A nanobody against a Terriglobia hydrogenase maturation protease

The target is a hydrogenase maturation protease from a Terriglobia bacterium, and the sequence used may be one domain of it.

Target sequence: MEASTENDRVAIRVLGLGNEILADDAFGILAAREVEHAYGAQVEFRCSSSAGFGLLDDLLGATRLLVVDTIITGSAKPGTVYVFTSDQVDTAPGGSPHFLGLFEVVELARRLHLPVPEQTTIIAVEAADSTTAGGPIHPDVLSAIPEVVERAGQRLGIGSPGRIERYENGLPMASQNLLA

Starting nanobody (VHH): EVQLVESGGGLVQPGGSLRLSCAASGVDVSNLDAGWFRQAPGKGREFVATHTIEGGIGRTNYADSVKGRFTISRDNAGNSVYLQMNSLRAEDTAVYYCLFLDLNLETGGPPELYWGQGTQVTVSS

Backbone model:
């Protein structure tokens, strides 16, 4: 008995959204990579700087999808972690996250019988600056990585993470230890 | 009333080319995400190509099965998008649909999807 769908589904995908040259807008990609690092072969990593239809290829074929992005609400301090399972989010004017409309695209793809995820979760982190070219990620935003990794495991139903990278003063703690 | 009309399909031999057009009326599609999907008989739909506008810059994406053979493009003056299909193969036989996604970023309304009724492409000796 063989499947006629010919889908190459993966069990778990972590999709990092952002633009690596725009300060805090790079965080989603970095944090998603840290989730993959912490959980190893259990997760497939992808990244994109797109939104809307630009994300179709990235969302299809995964059974469980975790999206990591930033958000600017204007209502919380940088580094605050949010978890969304629906489009119930307020953003600051001009600060639209890359995940806007994702649940609508997933629902459309489901109605078209495309291989959509059975579960889609977004972990978003409050950003300070998503527009400065070449700027570093704000230290408070970087400090959210352990919480992002922990919540990723909880939402994806996967076991204890491996080593979680921690950041101080914008630098990984491991590299700071080398300087001692 | 928003309408999307696909055209340019037909019968073509393997290795041939076709250009599909999708003309929109009732909505300005110049800044909307655009896409092409296809469905072969008895199979599920397959993503083919997208063309998105991000910060005034166009970005394209293609399914692996069509990369290097198909090109999506946009004609804002004609309120249209195209799919140039080269080096056609039998497995490209399908009904092709165009779609537009409006994220409604400036109005804050819910995203809206517009799509057409499709055009048949048949690749056969």
């Amino acid at each position: 008995m063989e499947a006629s769908t010919e889908n190459d589904r993966v069990a778990i995908r972590v999709l990092g959204l952002g633009n690596e040259i725009l300060a805090d807008d790079a965080f989603g990609i970095l944090a998603a990579r840290e989730v993959e690092h912490a959980y190893g072969a259990q997760v497939e990593f992808r990244c994109s700087s797109s939104a809307g239809f630009g994300l179709l290829d990235d969302l299809l074929g995964a059974t469980r999808l975790l999206v990591v992005d930033t958000i600017i609400t204007g209502s919380a301090k940088p580094g605050t972690v949010y978890v969304f399972t629906s489009d119930q989010v307020d953003t600051a004017p001009g600060g639209s996250p890359h995940f806007l409309g994702l649940f609508e695209v997933v629902e459309l793809a489901r109605r078209l019988h495309l291989p959509v995820p059975e579960q889609t979760t977004i972990i978003a982190v409050e950003a300070a600056d998503s527009t400065t070219a070449g700027g570093p990620i704000h230290p408070d935003v970087l400090s959210a990585i352990p919480e992002v990794v922990e919540r990723a495991g909880q939402r994806l139903g996967i076991g204890s993470p491996g080593r979680i990278e921690r950041y101080e003063n914008g630098l990984p703690m491991a590299s700071q230890n080398l300087l001692a | 009333e928003v309408q999307l009309v696909e055209s340019g399909g037909g019968l073509v031999q393997p290795g041939g080319s076709l250009r599909l057009s999708c003309a929109a009326s009732g909505v300005d599609v110049s800044n909307l995400d655009a896409g092409w999907f296809r469905q072969a008989p008895g199979k599920g739909r397959e993503f083919v190509a997208t063309h998105t506008i991000e910060g005034g810059i166009g970005r394209t994406n293609y399914a692996d099965s069509v990369k290097g053979r198909f090109t999506i493009s946009r004609d804002n003056a004609g309120n249209s998008v195209y799919l140039q299909m080269n080096s056609l193969r039998a497995e490209d036989t399908a009904v092709y649909y165009c779609l537009f996604l409006d994220l409604n970023l400036e109005t804050g309304g819910p995203p809206e999807l517009y799509w057409g009724q499709g055009t048949q492409v048949t690749v056969s000796s």

The site spans helical residues between target F53 and D58 and between E104 and L112, along with neighbouring loops, strand residue S48 and the N-terminus. Both chains are numbered sequentially, so nanobody positions follow no antibody scheme. Every structure and binding outcome here is computed, and none is measured.

The starting nanobody has no reliably predicted placement on the target. It serves as the first working design, meaning the best so far, on which each variant is built and against which it is compared.

If E54S+P111L is tested, it should come out behind the working design. The mutations remove a negative charge from CDR2 and swap a rigid proline in CDR3 for leucine. Neither parent nor variant docks convincingly, so contacts cannot explain the difference, and both mutations are dropped.

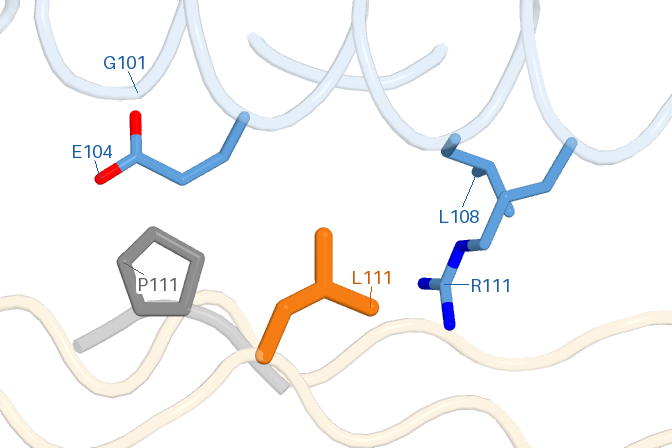
Binder P111L near target G101, E104, L108 and R111, with the old side chain gray, the new one orange and target residues blue. Throughout, dashed lines are the polar contacts of just the one model drawn; only those that persist from model to model count as bonds in the text.

With the working design as the baseline, G35M+R59N raises predicted affinity sharply. A credible pose appears, in which binder M35 in CDR1 lies against target F53 and L56, while binder N59 in CDR2 makes no lasting contact. Glycine has no side chain to offer these hydrophobic residues, so the flexible, nonpolar methionine is the likelier cause, although the pair is not separated. Both mutations enter the working design.

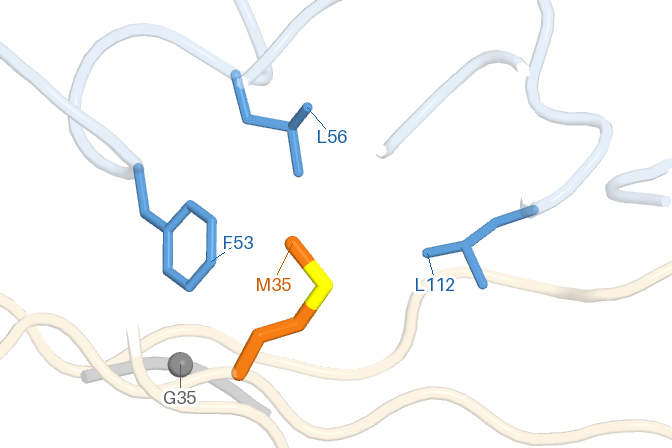
Binder G35M with target F53, L56 and L112.

The D33T+L113Y variant is predicted to bind the target far worse. In the working design, binder D33 in CDR1 rests against target F53 and hydrogen-bonds to its backbone, and binder L113 in CDR3 meets target L108. The variant cannot be placed with confidence. Threonine may be unable to reproduce the aspartate's bond, or the tyrosine may fit poorly. Neither is kept.

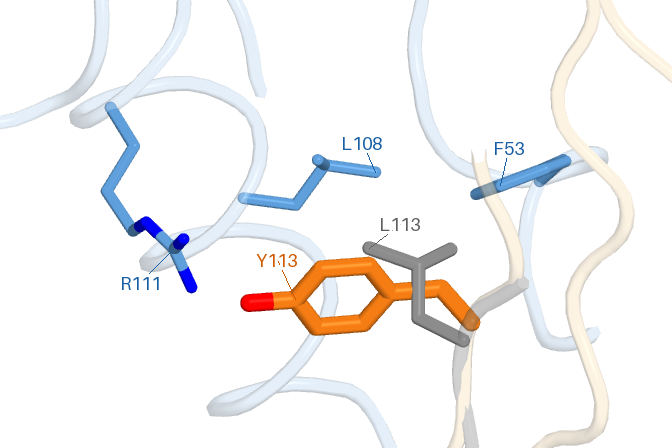
Binder L113Y, overlaid on the earlier design's pose, with target F53, L108 and R111.

If A34S+G109R+L113F is tested, it should come out ahead of the working design. Binder position 34 in CDR1 only grazes target F53 as either alanine or serine, and position 109 in CDR3 has no stable contact before or after. The visible change is at binder 113, where leucine reaches target L108 but phenylalanine also reaches F53 and E104. A broad nonpolar ring plausibly covers this patch more fully, though the other mutations could contribute indirectly. All three are carried forward.

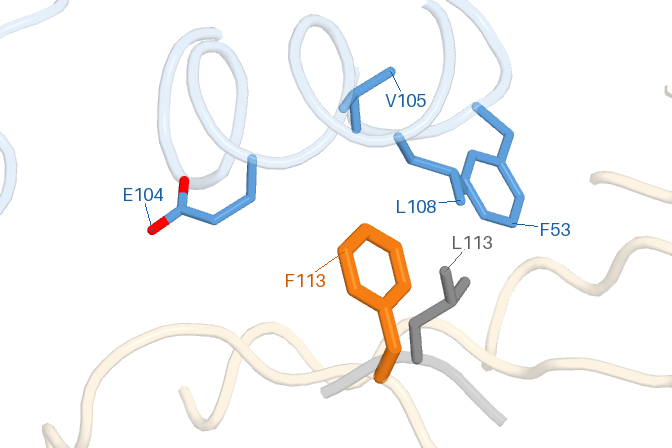
Binder L113F with target F53, E104, V105 and L108.

Against this new baseline, M35G+F113L lowers predicted affinity steeply. Binder M35 now lies against target F53, L108 and L112, whereas glycine hardly reaches F53, and leucine at 113 gives up target E104. Elsewhere, binder F47 loses target L114 and binder W115 picks up target R111. Shrinking both side chains probably leaves the hydrophobic centre underfilled, and the working design keeps M35 and F113.

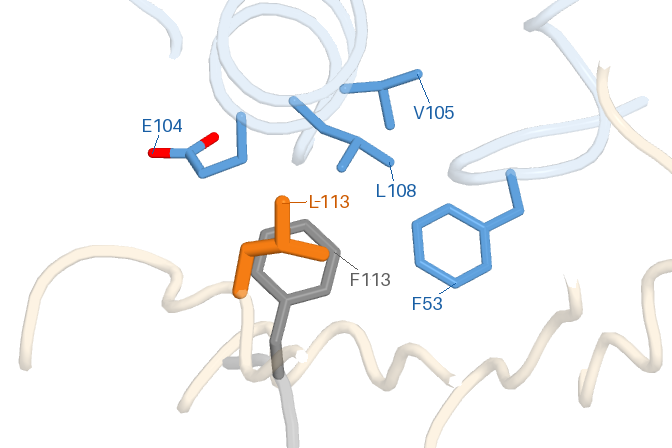
Binder F113L with target F53, E104, V105 and L108.

The E106P+T107S+P110Y variant is expected to bind much more weakly. None of the original CDR3 residues holds a steady contact, and among the replacements only Y110 brushes the target, at E104. However, binder L105 loses its packing against target L100. Adding one proline and removing another may reshape the loop, which would make these positions matter even without direct contacts. The variant is set aside.

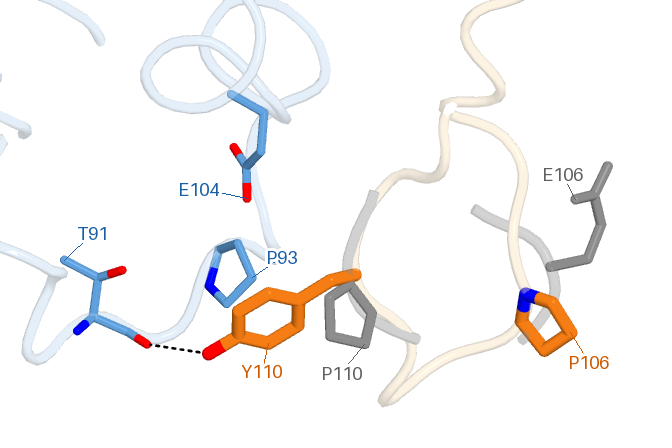
Binder P110Y and E106P with target T91, P93 and E104.

If D33L+S34N is tested, it should fall far behind the working design. Leucine's side chain cannot make the hydrogen bond that binder D33 forms with the backbone of target F53, and asparagine adds bulk where S34 just skims that residue. The model no longer settles on a pose. The missing bond is a reasonable suspect, but either mutation could be responsible, and both are discarded.

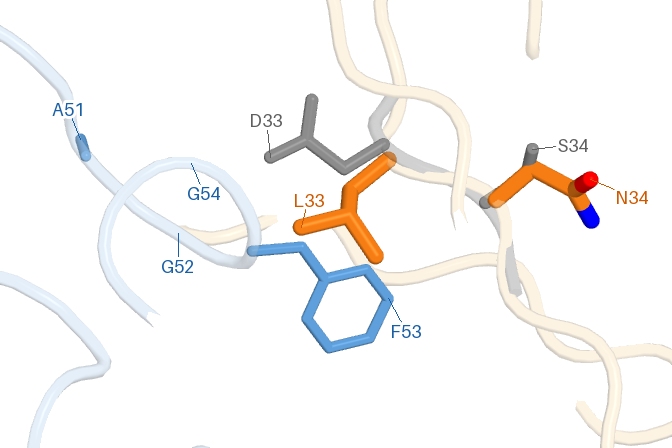
Binder D33L and S34N, overlaid on the earlier design's pose, with target A51, G52, F53 and G54.

Relative to the working design, L99G+F113L brings a large drop in predicted affinity. Binder L99 in CDR3 packs against target F53 and L108, while glycine keeps only a faint touch on F53. Leucine at 113 again loses target E104, and binder L105 comes away from target L100. This looks like another loss of nonpolar bulk around F53, possibly compounded by a looser loop. Neither mutation is retained.

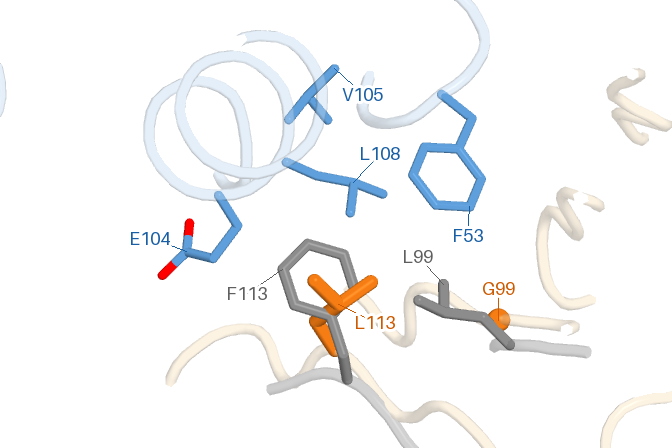
Binder F113L and L99G with target F53, E104, V105 and L108.

The S34M+F113Y variant is modelled as binding the target worse. Methionine at binder 34 has no more hold on target F53 than serine does. Tyrosine at 113 keeps target L108 but loses F53 and E104, suggesting that its hydroxyl shifts the ring away from where phenylalanine sits. The effect of M34 is not separated from this, and the working design stays as it is.

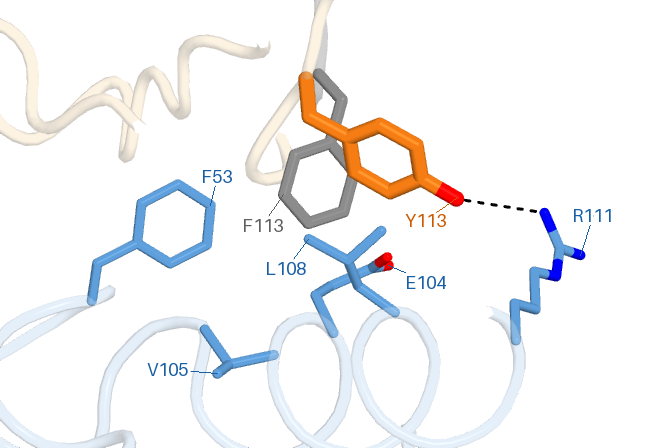
Binder F113Y with target F53, E104, V105, L108 and R111.

If L99Y+L103M is tested, it should finish a long way behind the working design. Binder L99 contacts target F53 and L108, and binder L103, also in CDR3, contacts target L100. With both replaced, there is no dependable pose to inspect. Tyrosine may be too large or polar for the space at 99, though methionine may also fit less well at 103. Both leucines stay.

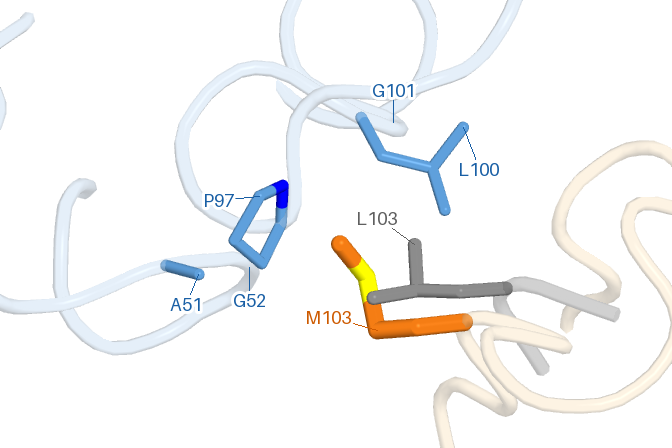
Binder L103M with target A51, G52, P97, L100 and G101.

Taking the same baseline, M35L+L99W greatly lowers predicted affinity. Both original binder residues pack against target F53 and L108, with M35 also reaching L112, and the variant has no convincing placement. Since the replacements are still hydrophobic, shape is the likely problem: leucine branches where methionine extends, and tryptophan needs much more room than leucine. The pair is dropped.

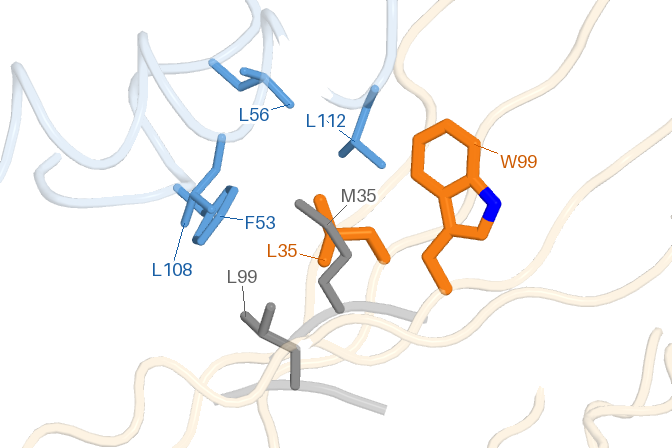
Binder M35L and L99W with target F53, L56, L108 and L112.

The T52S+N59R variant is predicted to bind the target better. In CDR2, binder T52 packs against target F53, while the smaller serine only skims target F53 and G54. Binder N59 has no steady partner, but the restored arginine hydrogen-bonds to target S50 and the backbone of target G54. Framework residue F47 of the binder also gains target L112. Arginine's reach and hydrogen-bond donors seem to suit this polar edge, and serine may give it room. Both join the working design. The return of R59 also supports M35 as the source of the earlier gain.

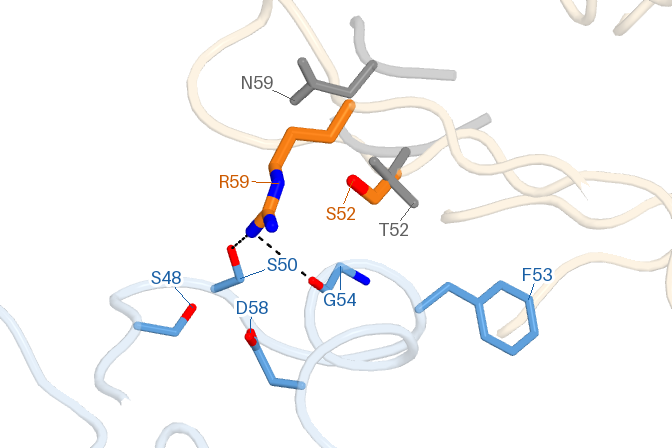
Binder N59R and T52S with target S48, S50, F53, G54 and D58.

If D33T+L101F+L105F is tested, it should trail the updated working design by a wide margin. In CDR3, binder L101 lies against target G52 and F53, and binder L105 against target L100. The variant enlarges both and replaces D33, and its pose becomes uncertain. The rings may crowd the interface, but loss of the aspartate's backbone bond could be enough by itself. None of the three is kept.

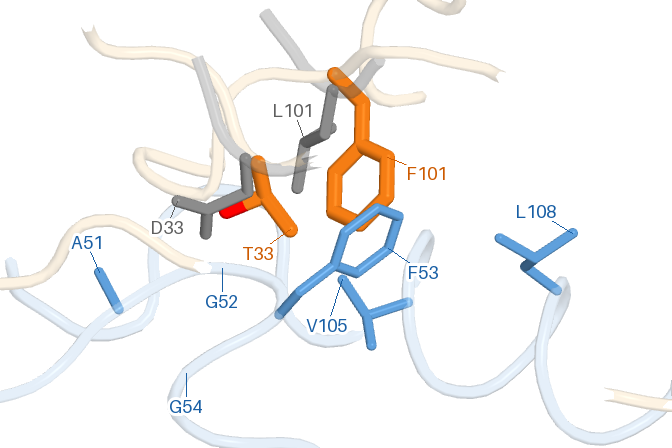
Binder L101F and D33T, overlaid on the earlier design's pose, with target A51, G52, F53, G54, V105 and L108.

Measured against the working design in the model, D33L+S52Q cuts predicted affinity heavily. It removes the binder aspartate that bonds to target F53 and puts a longer side chain where binder S52 lightly touches target F53 and G54. No trustworthy pose results, so crowding by glutamine cannot be told apart from loss of the bond. Both mutations are left out.

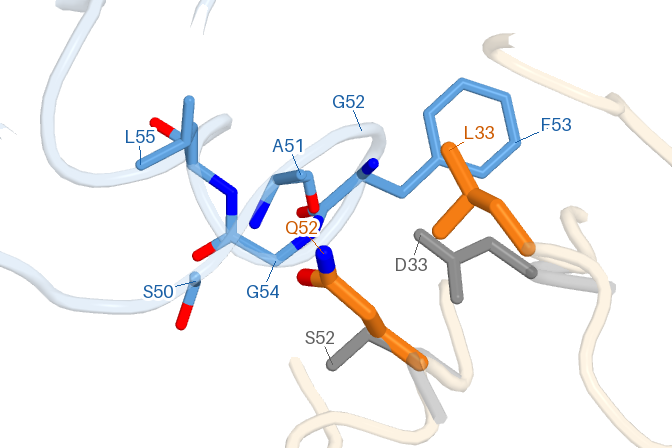
Binder D33L and S52Q, overlaid on the earlier design's pose, with target S50, A51, G52, F53, G54 and L55.

The D33T+E54D variant is expected to bind far more weakly. Binder E54 in CDR2 sits against target S50 and hydrogen-bonds to it, and aspartate keeps the charge but may be too short to reach. The D33 side chain is lost as well, and the variant again fails to dock reliably. The working design is unchanged.

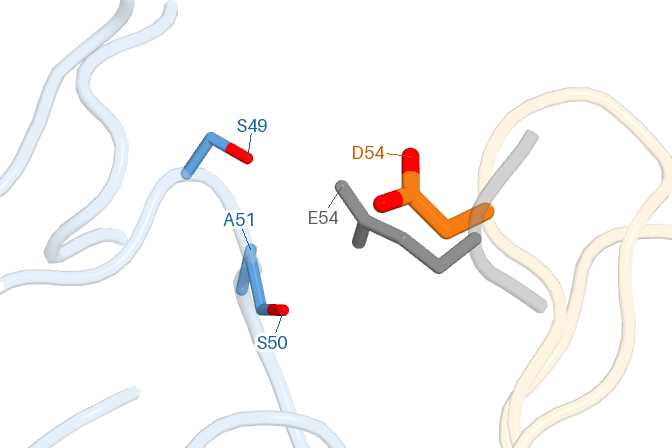
Binder E54D, overlaid on the earlier design's pose, with target S49, S50 and A51.

The best design overall is the one produced by T52S+N59R. It differs from the start by A34S+G35M+T52S+G109R+L113F and is predicted to bind far better, with an interface modelled at moderate confidence.

Final nanobody: EVQLVESGGGLVQPGGSLRLSCAASGVDVSNLDSMWFRQAPGKGREFVATHSIEGGIGRTNYADSVKGRFTISRDNAGNSVYLQMNSLRAEDTAVYYCLFLDLNLETGRPPEFYWGQGTQVTVSS

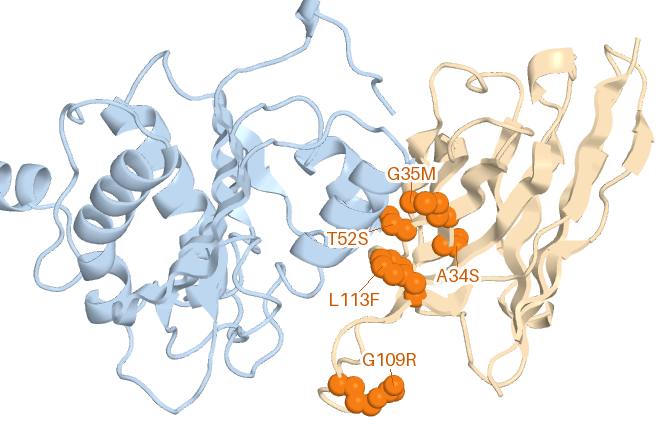
The final complex, with the target pale blue, the binder pale orange and side chains that differ from the start as orange spheres.

The predictions favor well-fitted nonpolar side chains around target F53, L108 and L112: methionine at binder 35, leucine at 99 and 101, and phenylalanine at 113, supported by binder T50, F37 and F47. Binder L103, L105 and P111 cover target L100. At the polar edge, they favor binder D33 for the backbone of target F53, E54 for target S50, and R59 for target S50 and G54. Binder framework residues N61, Y62, D64 and K67 meet the target's N-terminus, but those contacts are untested and chain ends are often mobile.

The predictions argue against replacing binder D33, since every variant that does so loses its pose. They also disfavor glycine at 35 or 99, bulky aromatics at 99, 101 or 105, leucine or tyrosine at 113, and moving the CDR3 prolines. Every design combines mutations, so these preferences remain inferences about individual positions.